User: The target is a TetR family transcriptional regulator from Actinomycetes: MRLLDEGGLRALTLRSVAQQVGVAPASLYSRVESVDDLFDLALDTALADDPVMSESIRNADLPALMHAFFAHLTTHRWAGQVIGMRAPRGPAYLALSERMCVLLEQAGTPDPLGAAYLLSNLVIGASLTAPMAPDEKRVAIDPERAPTYARLHATHHISPHEILADGIAALLS
The starting design is a 69-residue minibinder: SQGDLDLQAMHDILAPKLPKAEDREIFKELFAAFARAQDNGESYRDFFQAVKAANPDDVKTLRRKLRAN
Where does it sit?

Reply: It covers a mostly helical, hydrophobic patch. Binder M10, I13 and L14 in helix 1 gather around target A42, while binder F34, Y44 and F48 cover target V35, L38 and F39. Target E33 and D49 put negative charge at the edges. All structures and binding effects here are predictions rather than measurements.

User: Does R45E/R63F disrupt the binder's association with the target?

Reply: No, predicted association is greatly promoted, and this variant becomes the incumbent. In binder helix 3, E45 gives up arginine's salt bridge to target D36, but touches target S34 and hydrogen-bonds to the V35 backbone. In helix 4, R63 lay along target S30 to V32, whereas F63 rests on target E33, D37, L38 and L41. Covering those leucines with a ring plausibly helps, but the pose shifts and neither mutation is tested alone.

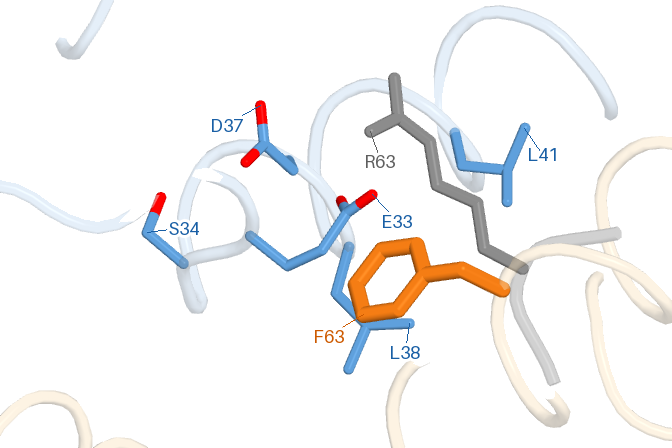
R63F is shown with the old side chain in gray, the new one in orange, and target E33, S34, D37, L38 and L41 in blue. The close-ups each come from a single predicted structure, whose polar contacts are dashed; the text goes by what most predictions agree on, which may be fewer bonds.

User: Is binding diminished in the D4N variant?

Reply: Yes, predicted binding is sharply diminished. Binder D4, in the opening loop, makes a backbone hydrogen bond to target Q81, which N4 only grazes in a shifted pose. The negative charge may help position this loop.

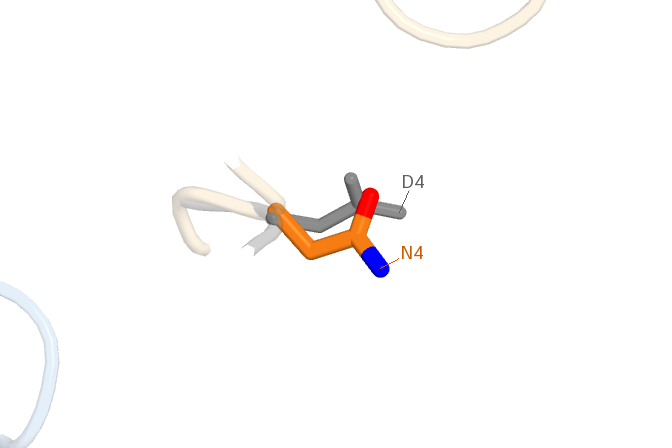
D4N is shown with no target residue near enough to draw.

User: Is A9M bad news for binding?

Reply: Yes, binding is predicted to suffer badly. Binder A9 in helix 1 just brushes target W78. The variant cannot be placed reliably, so crowding by the longer methionine is only a guess.

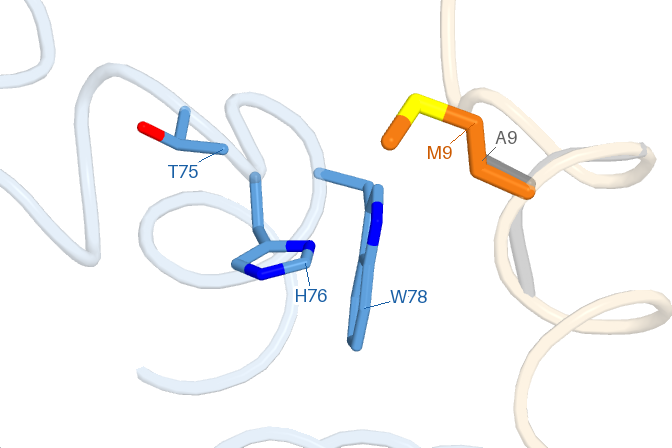
A9M is overlaid on the incumbent's pose beside target T75, H76 and W78.

User: Does I13V disrupt association?

Reply: Yes, modelled association is disrupted. Binder I13 in helix 1 lies against target A42, T45 and A46, and valine no longer reaches A42. A surface of such small residues probably needs isoleucine's extra carbon to fill it.

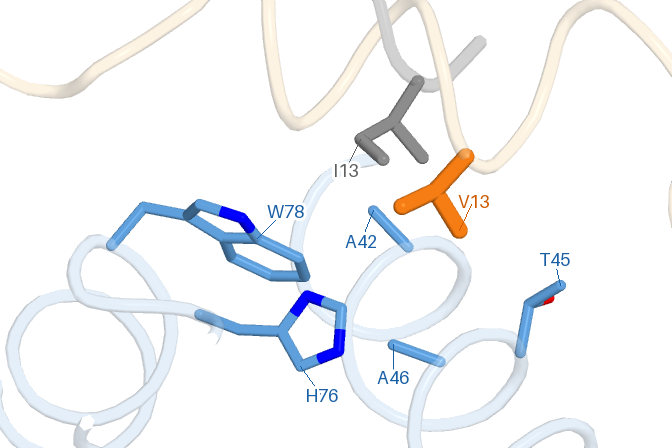
I13V is shown with target A42, T45, A46, H76 and W78.

User: Is binding diminished with L62S?

Reply: Yes, computed binding is diminished. Neither residue at this helix 4 position holds a steady target contact, yet the pose moves and binder D4 loses its bond to target Q81. A small polar serine may support the helix less well than leucine.

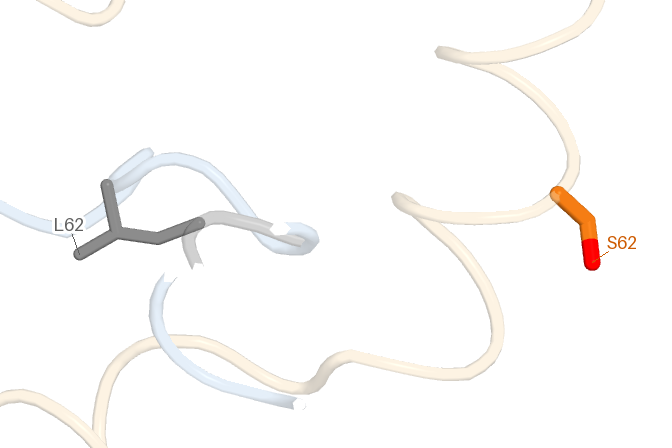
L62S appears with no target residue close enough to draw.

User: Is D46G/A50S bad news for binding?

Reply: Yes, binding is expected to suffer. In binder helix 3, position 46 has no lasting target contact either way, and S50 loses alanine's faint touch on target V17. Glycine and serine could both loosen the helix, but their effects cannot be separated.

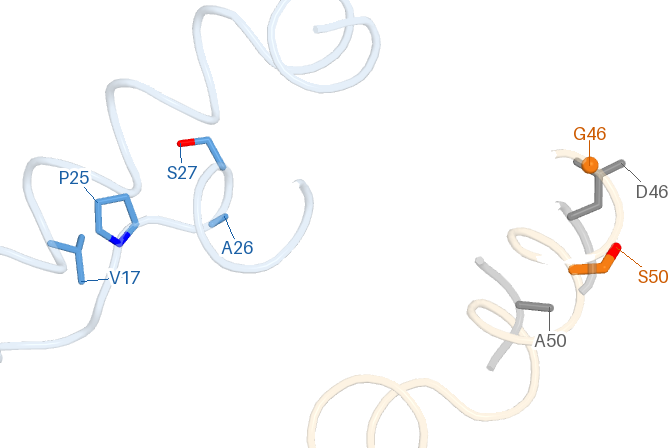
D46G/A50S is shown with target V17, P25, A26 and S27.

User: Does F48Y disrupt association?

Reply: Yes, association is predicted to weaken. The helix 3 ring stays on target S34 and V35, and tyrosine adds a hydrogen bond to the target V32 backbone. However, the pose shifts and binder L14 leaves target L38. The new bond may not repay the cost of accommodating a hydroxyl.

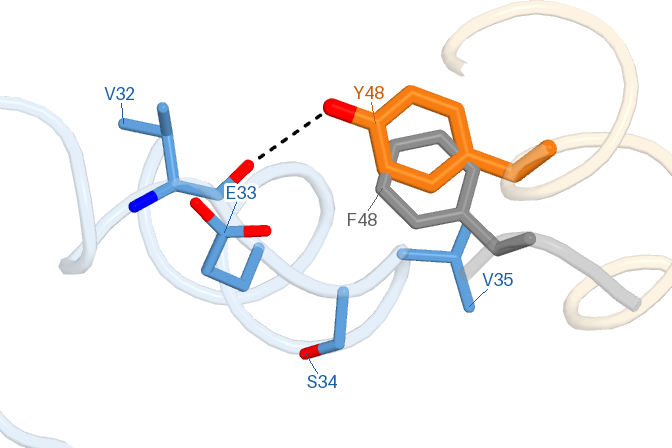
F48Y is shown beside target V32, E33, S34 and V35.

User: Is binding diminished in the A9K variant?

Reply: Yes, it is greatly diminished in the prediction. Lysine leans on target W78 more than alanine does, but binder I13 loses target A42 and binder L14 loses target L38. Together with A9M, this suggests that a long side chain here keeps helix 1 from seating well.

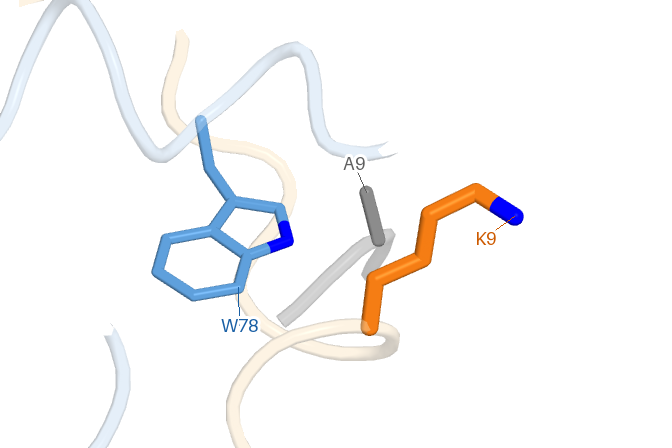
A9K is shown next to target W78.

User: Is F27Y bad news for binding?

Reply: Yes, predicted binding suffers heavily. Binder F27 in helix 2 rests against target L38, which tyrosine scarcely reaches, and binder F31 comes off target F39. The hydroxyl is probably unwelcome in these nonpolar surroundings.

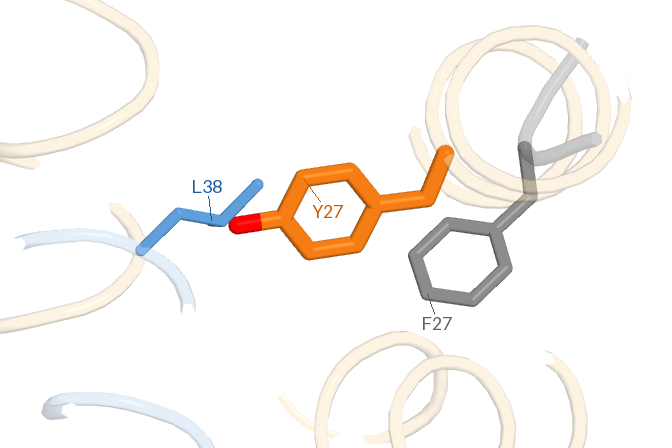
F27Y is shown next to target L38.

User: Does I26N disrupt association?

Reply: Yes, modelled association is severely disrupted. Binder I26 in helix 2 touches target L4, while asparagine finds no stable partner, and contacts with target L38 and F39 are lost elsewhere. A hydrophobic residue here may support both the binder's fold and its placement.

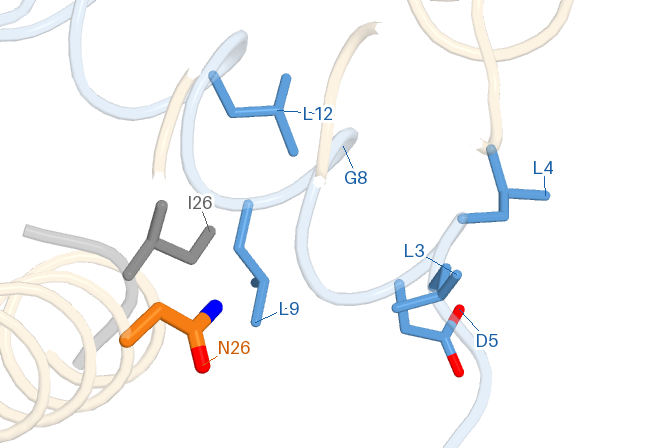
I26N is shown with target residues including L3, L4, L9 and L12.

User: Is binding diminished with D58M?

Reply: No, predicted binding is about the same, so the incumbent stays. Binder D58 in helix 4 touches target L3, and methionine has no consistent contact. That touch seems dispensable, and the shifted pose gains some contacts while losing others.

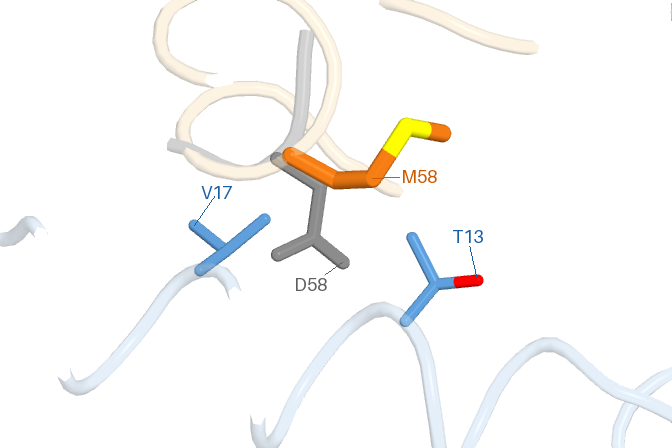
D58M is shown with target T13 and V17.

User: Is F27H/F63W bad news for binding?

Reply: Yes, computed binding falls steeply. Binder H27 loses phenylalanine's contact with target L38. Binder W63 lies on target R31 and V32, away from the E33, D37, L38 and L41 site that F63 occupies. Histidine may be too polar and tryptophan too bulky, though either could account for the drop.

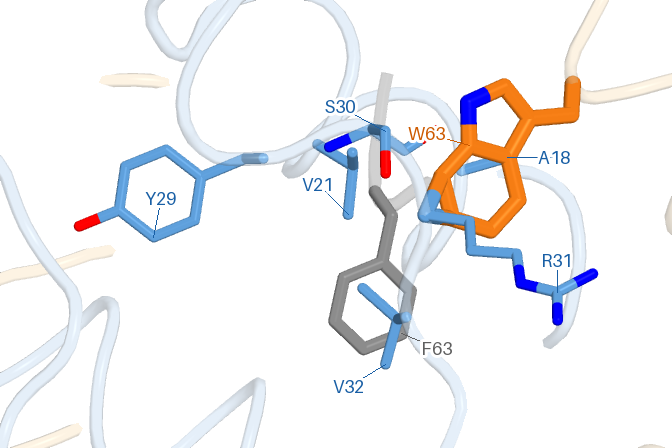
F63W is shown with target residues including Y29, S30, R31 and V32.

User: Does F34V disrupt association?

Reply: Yes, association is predicted to be strongly disrupted. Binder F34 in helix 2 spans target V35 and L38. Valine touches target V35 and F39 instead, and helix 1 loses contacts as the pose shifts. A small, branched side chain probably cannot fill the ring's space, and it also suits a helix less well.

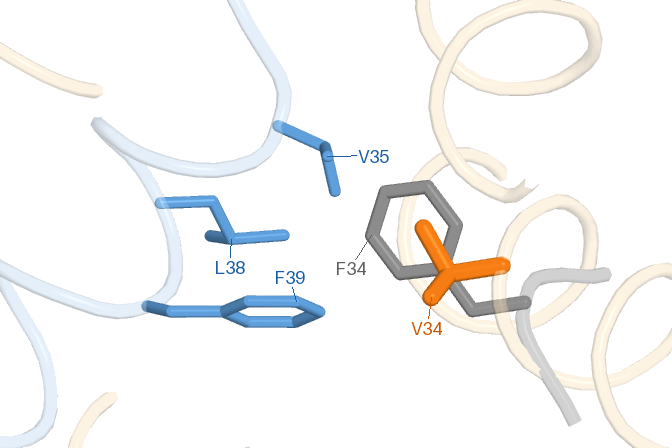
F34V is shown with target V35, L38 and F39.

User: Is binding diminished in the A35Q variant?

Reply: No, predicted binding is enhanced, and A35Q joins the incumbent. Neither alanine nor glutamine at this helix 2 position keeps a contact with the target, so the contacts do not explain the gain.

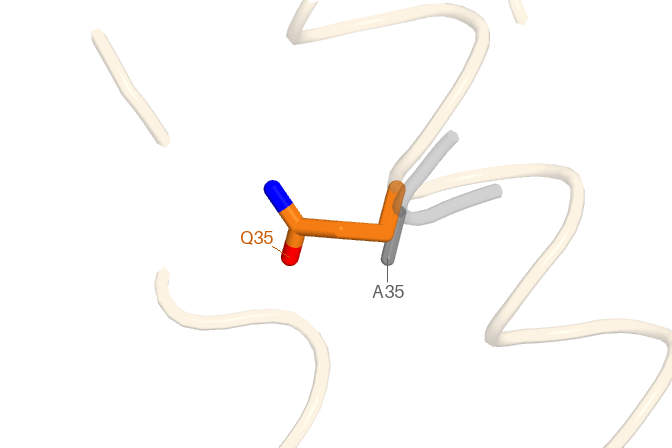
A35Q is shown with no target residue within drawing range.

User: Is F27L bad news for binding?

Reply: No, it is good news: modelled binding rises, and F27L is carried forward. Leucine gives up the ring's contact with target L38, but in the shifted pose binder L5 reaches target W78, and binder K17 meets target T45 and forms a salt bridge with D49. Given the tyrosine and histidine variants, staying nonpolar at position 27 may matter more than touching target L38.

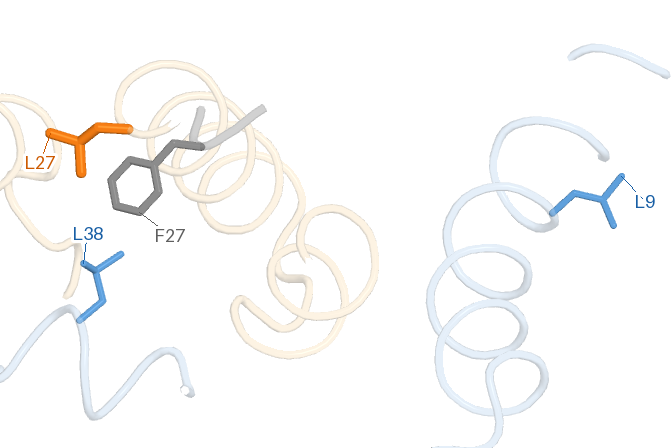
F27L is shown with target L9 and L38.

User: Does F31W/R36V disrupt association?

Reply: No, predicted association is essentially unaffected, and the incumbent stays. In helix 2, binder W31 keeps phenylalanine's contact with target L38 and adds F39, while position 36 has no steady partner before or after. Binder L7 loses target F39 and binder L14 loses target L38, so gains and losses may cancel.

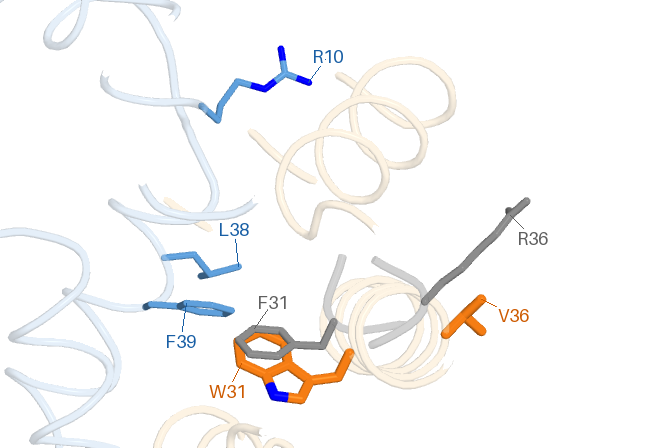
F31W/R36V is shown with target R10, L38 and F39.

User: Is binding diminished with L14V/K17Y?

Reply: Yes, computed binding is greatly diminished. In helix 1, binder L14 reaches target L38, L41 and A42, whereas valine keeps only A42. Binder Y17 stays on target T45 but trades the salt bridge with target D49 for a hydrogen bond. Binder F63 and R67 also lose target L41. Uncovering the target leucines is a plausible cause, but neither mutation is isolated.

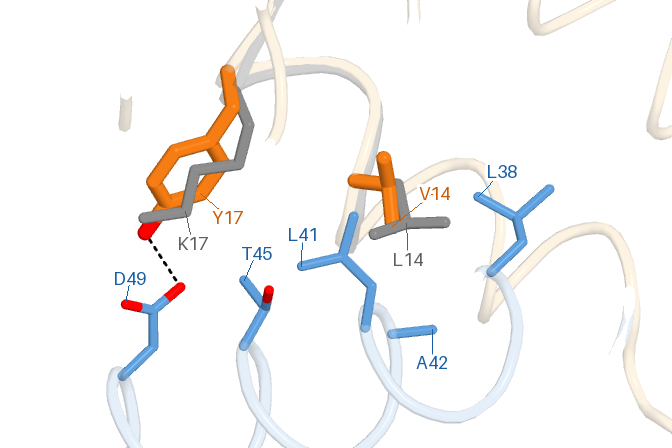
L14V/K17Y is shown with target L38, L41, A42, T45 and D49.

User: Is N40R bad news for binding?

Reply: No, the prediction is neutral, and the mutation is not kept. Neither side chain at this helix 2 position engages the target steadily, which fits the lack of change.

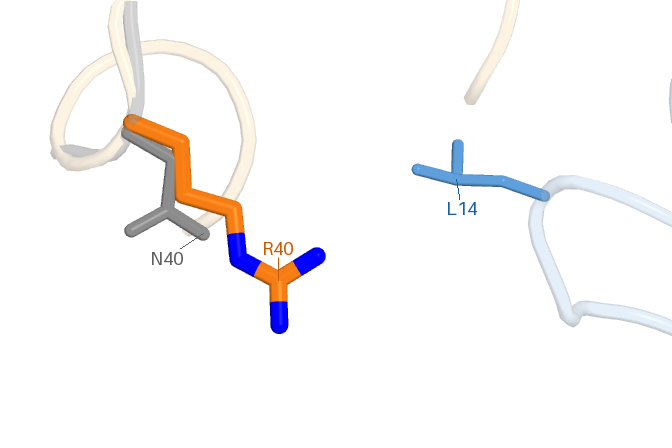
N40R is shown with target L14.

User: Which design comes out best overall?

Reply: The one carrying F27L/A35Q/R45E/R63F, which has a confidently modelled interface and is predicted to bind far better than the start. Its sequence is: SQGDLDLQAMHDILAPKLPKAEDREILKELFAAFQRAQDNGESYEDFFQAVKAANPDDVKTLFRKLRAN

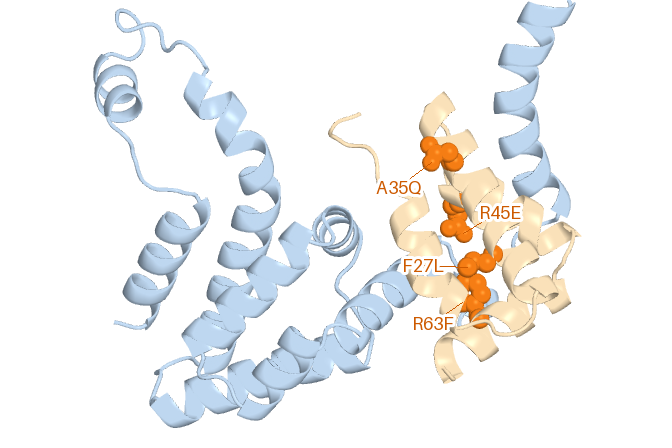
The whole final complex shows the target in pale blue and the binder in pale orange, with side chains that differ from the start as orange spheres.

User: What does this target want from a binder?

Reply: The predictions favor close hydrophobic cover of target V35, L38, F39, L41 and A42. Binder M10, I13 and L14 supply long nonpolar side chains, and F31, F34, Y44, F48 and F63 supply rings. At the rim, the binder's opening loop hydrogen-bonds to target Q81, with aspartate preferred over asparagine at position 4, and binder E45 bonds to the target V35 backbone. The support for E45 and F63 comes as a pair. Binder K17 and R67 form salt bridges with target D49 and E33, respectively, although the K17 bridge also appears in many poorer variants and is no guarantee of a gain.

Binder positions with little direct contact matter too: the predictions favor a small A9, nonpolar I26, L27 and L62, and glutamine at 35, while positions 40 and 58 tolerate the mutations tried. They argue against shrinking I13 or F34, adding a hydroxyl to a ring at 27 or 48, placing a long side chain at 9, or making 26 or 62 polar.